An aspartate near the N terminus is the landmark of this site on a four helix bundle protein from Bacteroidota. It is an acidic residue on a largely helical surface rich in lysine, arginine and methionine. Every structure and effect on binding described here comes from computation rather than experiment.

Target sequence: MFDFEKLDVYTVVKDQNNKVIRFLNSNQEIDALLKDYWKKSSLSSVLNLAGGTGRKNTEEKKDFLISARDNIFECASILQTIKDLEWVDEILYQELYEGYEKASKMLLGMYRSYNKREYERQPVPQEENFNL

Starting nanobody (VHH): QVQLQESGGGLVQAGGSLRLSCAAAGQDDFDYNPGWFRQAPGKEREFVGTMSWYLDKTYYADSVKGRFIISRDNAKNTVYLQMNSLKPEDTAVYYCAAAAQFSKDPEEYDYWGQGTQVTVSS

Modelled complex:
Amino acid sequence: MFDFEKLDVYTVVKDQNNKVIRFLNSNQEIDALLKDYWKKSSLSSVLNLAGGTGRKNTEEKKDFLISARDNIFECASILQTIKDLEWVDEILYQELYEGYEKASKMLLGMYRSYNKREYERQPVPQEENFNL
Amino acid sequence: QVQLQESGGGLVQAGGSLRLSCAAAGQDDFDYNPGWFRQAPGKEREFVGTMSWYLDKTYYADSVKGRFIISRDNAKNTVYLQMNSLKPEDTAVYYCAAAAQFSKDPEEYDYWGQGTQVTVSS
């Protein structure tokens, strides 16, 4: 079992990528260059998240989370262009938009969790704060 | 930062029910997965249950499966633990916690409440 398979956010980001790939493969209206950019950014978000779990260094893990989230932002921006050009219906637009917003929040949460552990030692019940 | 506060603890007879609440306060721009833990006198803290916010899945310790139910009310920013068919061995201080990941591991939980006492009498 790979480390990234344990993450709820990996499921969310991977499923979002799958939805986009299916949509783009069945769509005949969207400009081919935009399809290529969207597919690349979408897949890159998945791969950066997965790759970051393989790092032992916390700063490297955080860098991969930033990169994954940057790609989510790129995808969300492309989606807005696709909507403005009327190449996606409102129902699918809202579904994809909500998926990107969810992914962005989850990736930020992971980033902040790494930061909190790195810079902050707070008292918790002793059994909950196992010394490592 | 997020502050968590439990409420709803108290004394209840064996076989009875109790609902704990965990109110979240403070400002944060992401959603957390809630977790419930408990610590009985003279024992180590143990995992009770957790919920994935986005994936609509729950996981419970074997000792509470089928008796305890985690739920949430997003409008009130509150998580609940419904405890049914209570047993004296459920007597403990109950803690709510919040994590970025779906986990049974207390070290993955970044925010903790102060705890609420639940006492189940014979």

Numbering is sequential along each chain and follows no antibody scheme. At the start, the binder's CDR2 and CDR3 meet at that aspartate, target Asp8. CDR1 lies against target Gly109 and Arg112, while the end of CDR3 reaches target Ser113, Lys116 and Arg117.

## Variant 1

F30M+Q101W+P106L is predicted to weaken binding to the target. In the starting binder, Phe30 rests against target Lys105, Gly109 and Arg112, Gln101 touches target Leu7, and Pro106 makes no lasting contact. The variant cannot be placed reliably, so the lost CDR1 ring, the bulky tryptophan and a looser CDR3 are all possible causes.

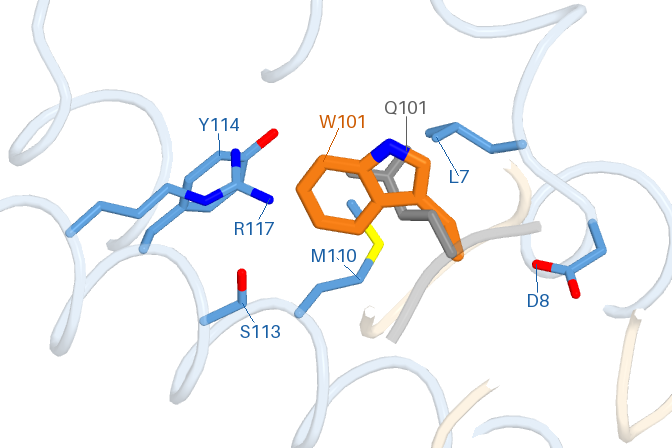
Q101W near target Leu7, Met110 and Tyr114, with the old side chain gray, the new one orange and target residues blue. Throughout, dashed lines are the polar contacts of just the one model drawn; the text follows the consensus of the predictions, so the two can differ.

## Variant 2

According to the prediction, E107T+Y111R makes the binder worse at holding the target. In CDR3, Glu107 only grazes target Arg117, while Tyr111 lies against target Lys116. The new contacts are uncertain, but removing an acid and adding an arginine probably suits this basic patch poorly.

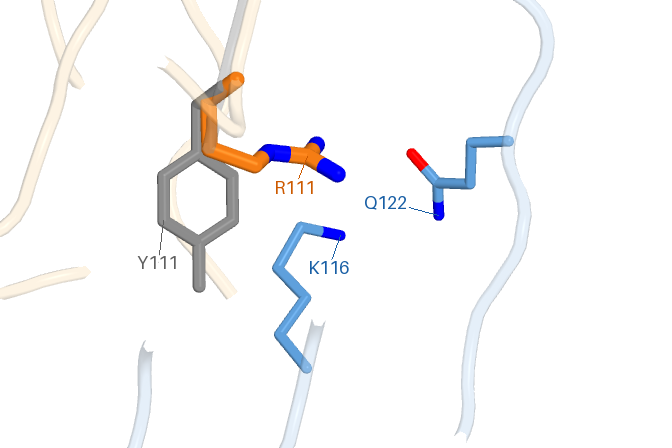
Y111R laid onto the earlier pose, beside target Lys116 and Gln122.

## Variant 3

The N33G+L55V mutant looks like a step backward in the model. Binder Asn33 brushes target Asp8, and Leu55 in CDR2 covers target Asp8 and Thr11. No dependable pose emerges, though valine may be too short to replace leucine and glycine may loosen CDR1.

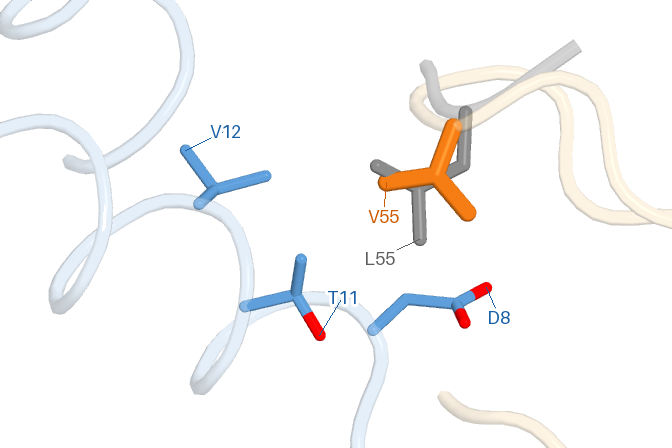
L55V with target Asp8, Thr11 and Val12.

## Variant 4

D28T+F102T strengthens predicted binding and becomes the working design. Binder position 28 gives up its salt bridge to target Arg112, and Thr102 only skims target Asp8, where the phenylalanine made fuller contact. Meanwhile, binder Gln101 gains a hydrogen bond to the target's Lys6 backbone and packing against Asp8. Removing the ring may let CDR3 settle closer, although neither substitution is tested alone.

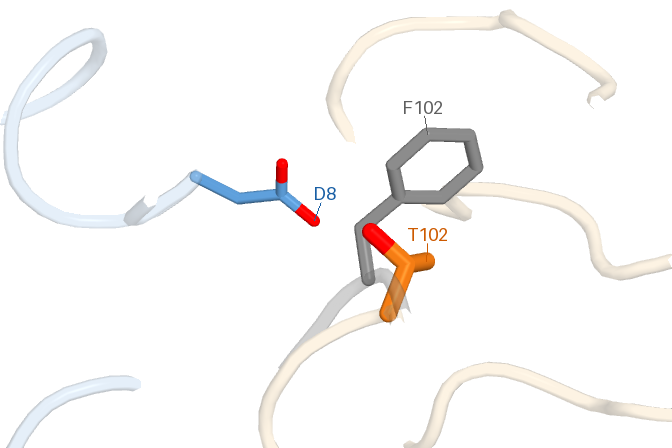
F102T beside target Asp8.

## Variant 5

According to the prediction, D29S+Y54R makes the binder far worse at holding the target. Binder Asp29 normally pairs with target Arg112 and touches Leu108, while binder Tyr54 leans on target Lys102 and Met106. The variant has no trustworthy pose. Both substitutions make the binder more positive opposite basic residues, a plausible source of the loss.

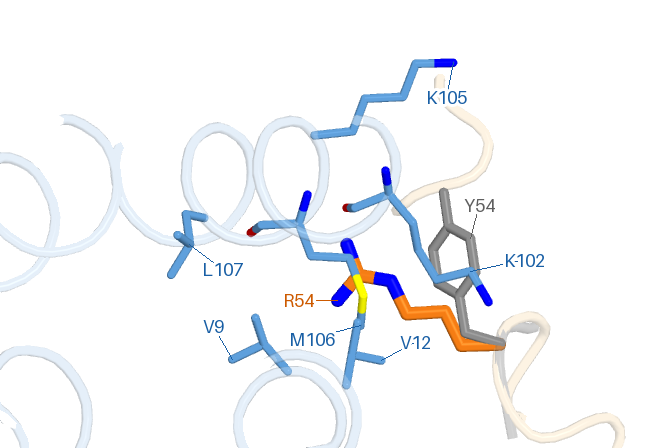
Y54R laid onto the earlier pose, near target Lys102, Lys105 and Met106.

## Variant 6

Honestly, the modelled S52Y+D110Q mutant looks like a large step backward. Binder Ser52 hydrogen-bonds to target Asp8. Binder Asp110 engages three target residues, with a hydrogen bond to Ser113, packing against Lys116 and a salt bridge to Arg117. The new arrangement is unresolved, but tyrosine may crowd the serine's space, and neutral glutamine cannot form a salt bridge.

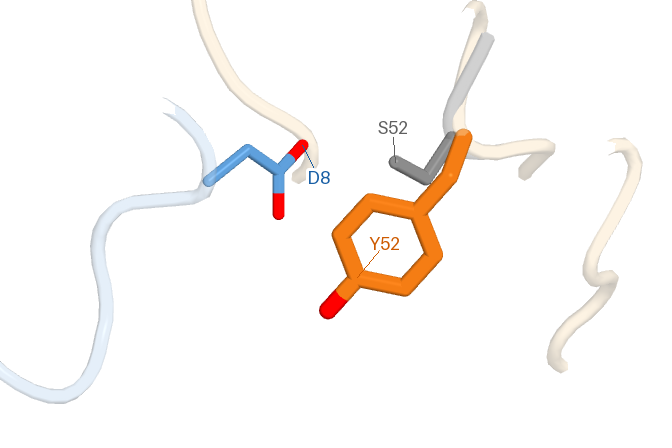
S52Y laid onto the earlier pose, beside target Asp8.

## Variant 7

Y54G+Q101P is expected to weaken binding. Binder Gly54 trades the tyrosine's packing for a backbone hydrogen bond to target Lys102. Binder Pro101 still touches target Leu7 but loses the glutamine's hydrogen bonds to the backbone of target Lys6 and Asp8. The pose shifts, and binder Asn33 and Thr102 gain contacts with target Asp8, apparently too little to compensate.

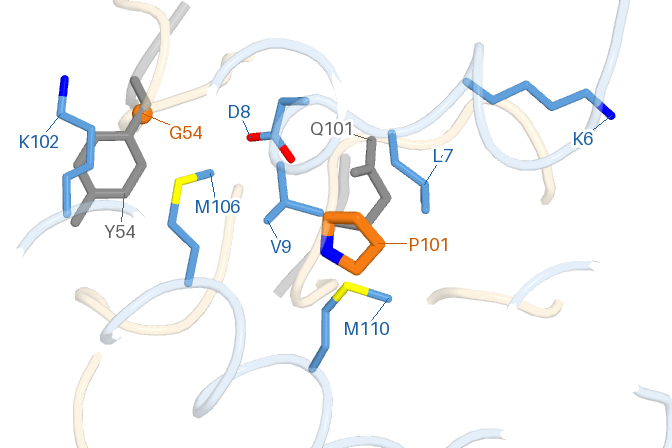
Y54G+Q101P with target Lys6, Leu7, Asp8 and Lys102.

## Variant 8

In the prediction, Y54G+A100I+T102G leaves the binder with a poorer hold on the target. Binder Gly54 again bonds to target Lys102, and Gly102, like the threonine, hardly meets target Asp8. Binder Ile100 keeps the alanine's contacts with target Gly109 and Met110 and adds Ser113, against which binder Asp110 stops packing. The larger side chain may be displacing a useful neighbor.

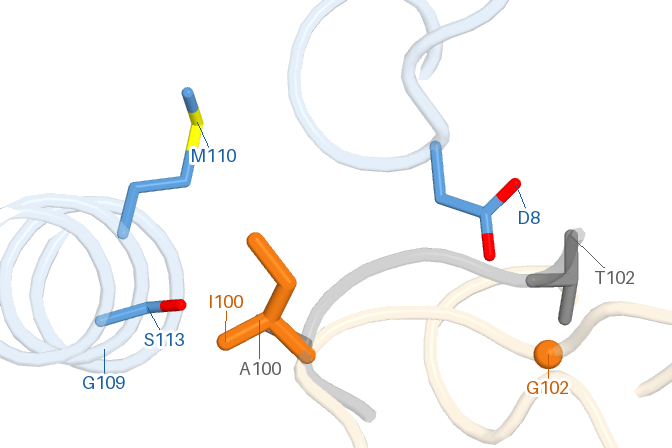
A100I+T102G with target Asp8, Gly109, Met110 and Ser113.

## Variant 9

The F30L+Q101R+T102R mutant looks like a major setback in the model. It removes the CDR1 ring lying on target Lys105 and Gly109, along with the CDR3 amide that bonds to the target backbone. No reliable pose results. Arginines might seem natural partners for target Asp8, but two such long side chains may not fit.

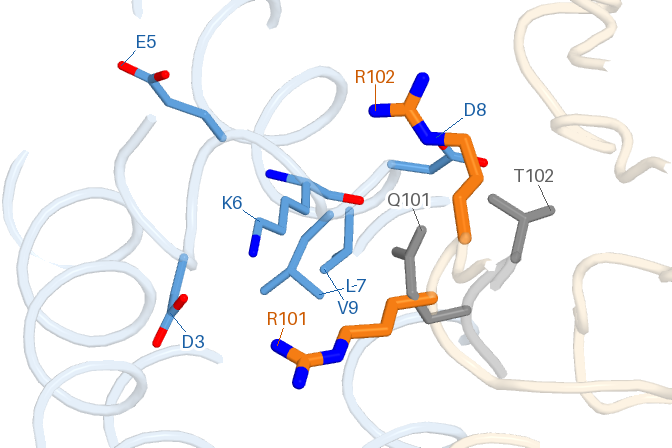
Q101R+T102R near target Glu5, Lys6, Leu7 and Asp8.

## Variant 10

S52Y+Q101Y sharply weakens computed binding. In the working design, Ser52 and Gln101 supply hydrogen bonds to the target's Lys6 to Asp8 stretch from separate loops. The tyrosines cannot be located with confidence, but their rings probably hold the hydroxyls too far out to reproduce those bonds.

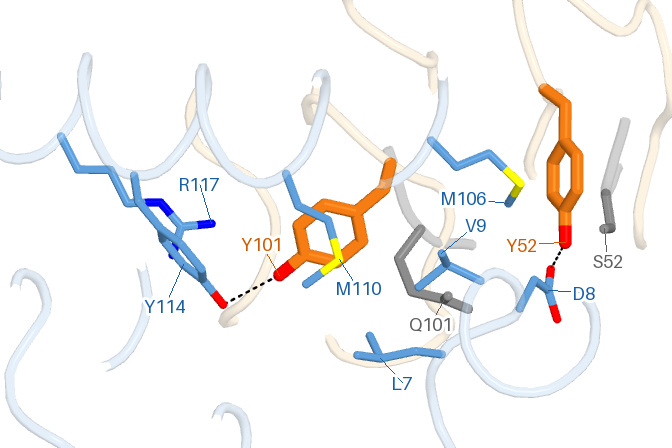
S52Y+Q101Y near target Leu7, Asp8 and Met110.

## Variant 11

According to the prediction, Y54D+D110G makes the binder much worse at holding the target. Aspartate replaces the ring against target Lys102 and Met106, and glycine removes the side chain engaging target Ser113, Lys116 and Arg117. With no credible pose, the inference is only that any attraction between binder Asp54 and the target's lysines fails to repay these losses.

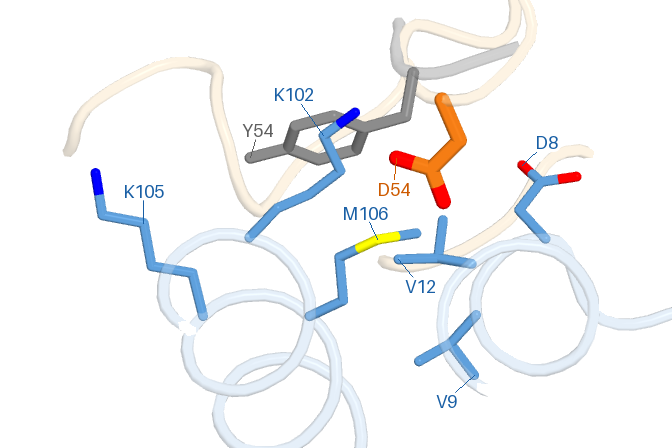
Y54D laid onto the earlier pose, near target Lys102, Lys105 and Met106.

## Variant 12

The Y54G+Q101N mutant looks like an improvement in the model and becomes the working design. The pose shifts, and binder Gly54 exchanges ring packing for a backbone hydrogen bond to target Lys102. Binder Asn101 no longer packs against target Asp8, but keeps the bonds to the Lys6 and Asp8 backbone and the contact with Leu7. Variant 7 differs only in having proline here, so asparagine accounts for the gap between them, probably through those hydrogen bonds. Whether Y54G helps by itself remains open.

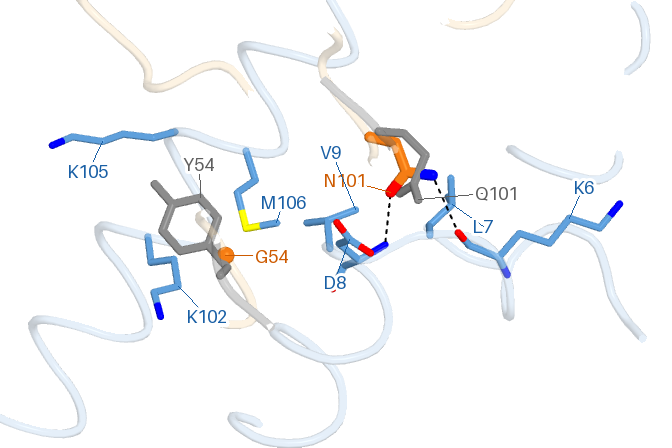
Y54G+Q101N with target Lys6, Leu7, Asp8 and Lys102.

## Variant 13

S52G+T102L is predicted to weaken binding greatly. In the working design, Thr102 now hydrogen-bonds to target Asp8 through both backbone and side chain, and binder Ser52 bonds to the same residue. The variant lacks both hydroxyls and finds no convincing pose, suggesting that the carboxylate needs polar partners.

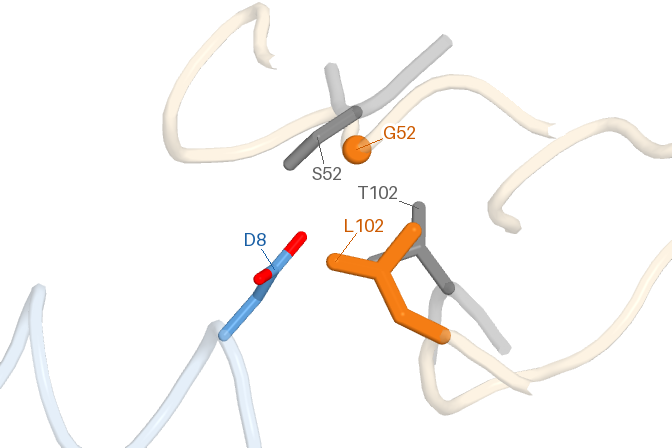
S52G+T102L around target Asp8.

## Variant 14

As computed, D29G+L55F+Y111I makes the binder far worse at holding the target. It removes the acid paired with target Arg112, enlarges the leucine lying on target Asp8 and Thr11, and replaces the ring against target Lys116 with a branched side chain. With three contacts altered and the pose uncertain, no single cause can be assigned.

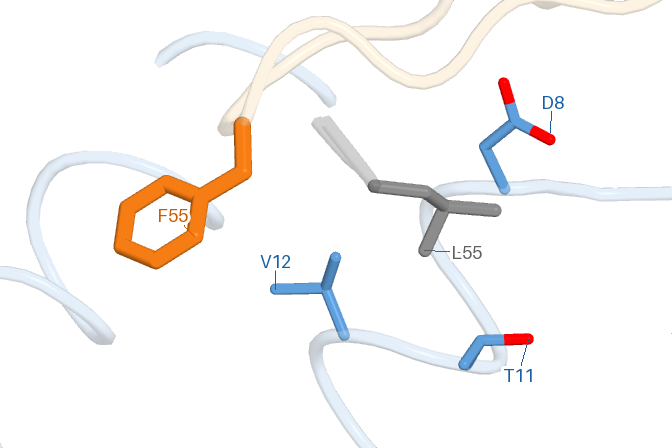
L55F laid onto the earlier pose, near target Asp8, Thr11 and Val12.

## Variant 15

Honestly, the modelled T28D+F30Y+E108D mutant looks like an improvement, and all three substitutions carry forward. Binder Phe30 touches only target Gly109 at this stage, whereas Tyr30 also reaches Arg112. The restored binder Asp28 just grazes that arginine, where threonine made no lasting contact. Binder Asp108 keeps the glutamate's salt bridge and backbone hydrogen bond to target Arg117. Extra packing and negative charge near target Arg112 may explain the gain, but no contribution is isolated.

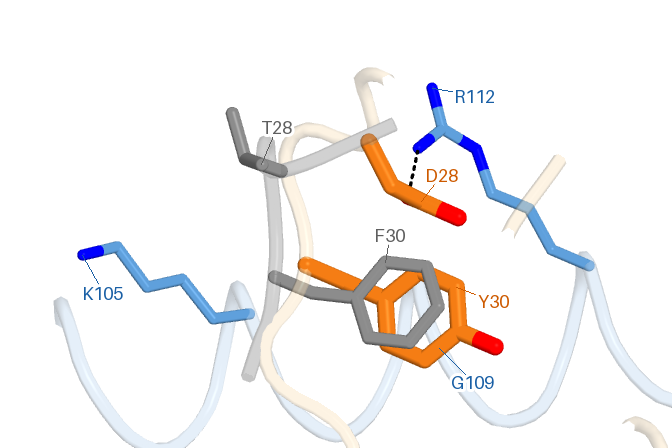
T28D+F30Y with target Lys105, Gly109 and Arg112.

## Variant 16

N101W+P106M greatly weakens predicted binding. Binder Trp101 spreads over target Leu7, Met110, Tyr114 and Arg117 but forfeits the asparagine's bonds to the target backbone. Binder position 106 remains without a lasting contact. Elsewhere, binder Thr102 loses a hydrogen bond to target Asp8, and binder Ala100 leaves target Met110. New contacts from binder Asn33, Ser52 and Asp110 do not rescue it, suggesting that the original polar network is worth more than added surface.

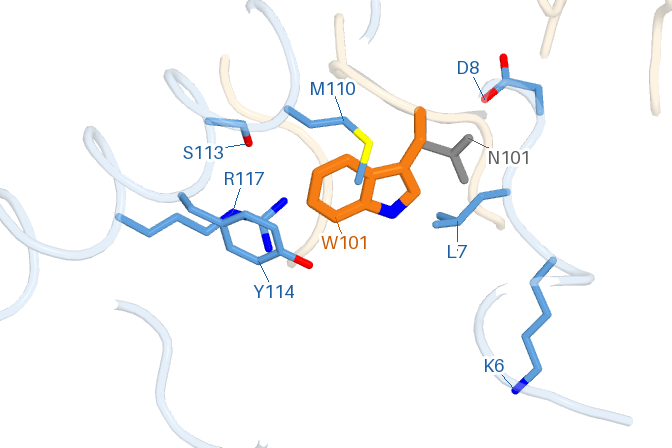
N101W near target Leu7, Met110, Tyr114 and Arg117.

## The overall best design

Variant 15 ranks highest, with far better predicted binding than the start and a moderately confident interface. Its net substitutions are F30Y+Y54G+Q101N+F102T+E108D.

Final sequence: QVQLQESGGGLVQAGGSLRLSCAAAGQDDYDYNPGWFRQAPGKEREFVGTMSWGLDKTYYADSVKGRFIISRDNAKNTVYLQMNSLKPEDTAVYYCAAAANTSKDPEDYDYWGQGTQVTVSS

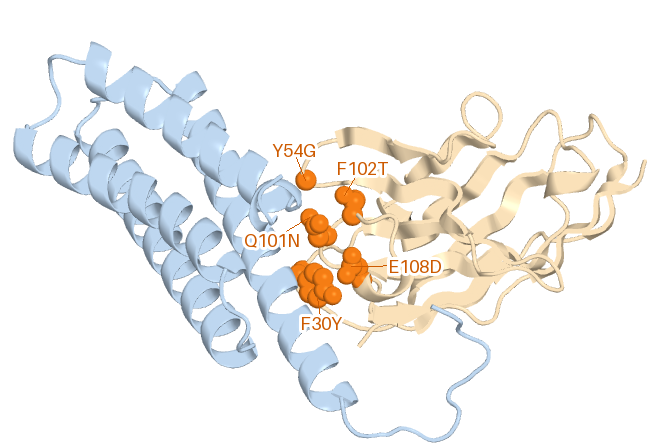
The final complex, with the target pale blue, the binder pale orange and side chains that differ from the start as orange spheres.

## What this target wants

The predictions favor compact polar side chains around target Asp8: hydroxyls at binder positions 52 and 102, and an amide at 101 to bond with the target backbone. Binder Leu55 and Ala100 supply modest hydrophobic packing nearby. Position 54 can be glycine when paired with Asn101, and in the final design binder Trp53 covers target Lys102, Lys105 and Met106.

Along the basic helix, the predictions favor acids and aromatic rings. Binder Asp29 and Tyr30 meet target Arg112, binder Asp108 and Asp110 pair with target Arg117, and binder Tyr111 lies against target Lys116.

Because substitutions come in groups, these preferences are inferences. The predictions argue against adding arginines at the interface, stripping the acids from binder positions 29 and 110, and placing bulky side chains at 52, 101 or 102.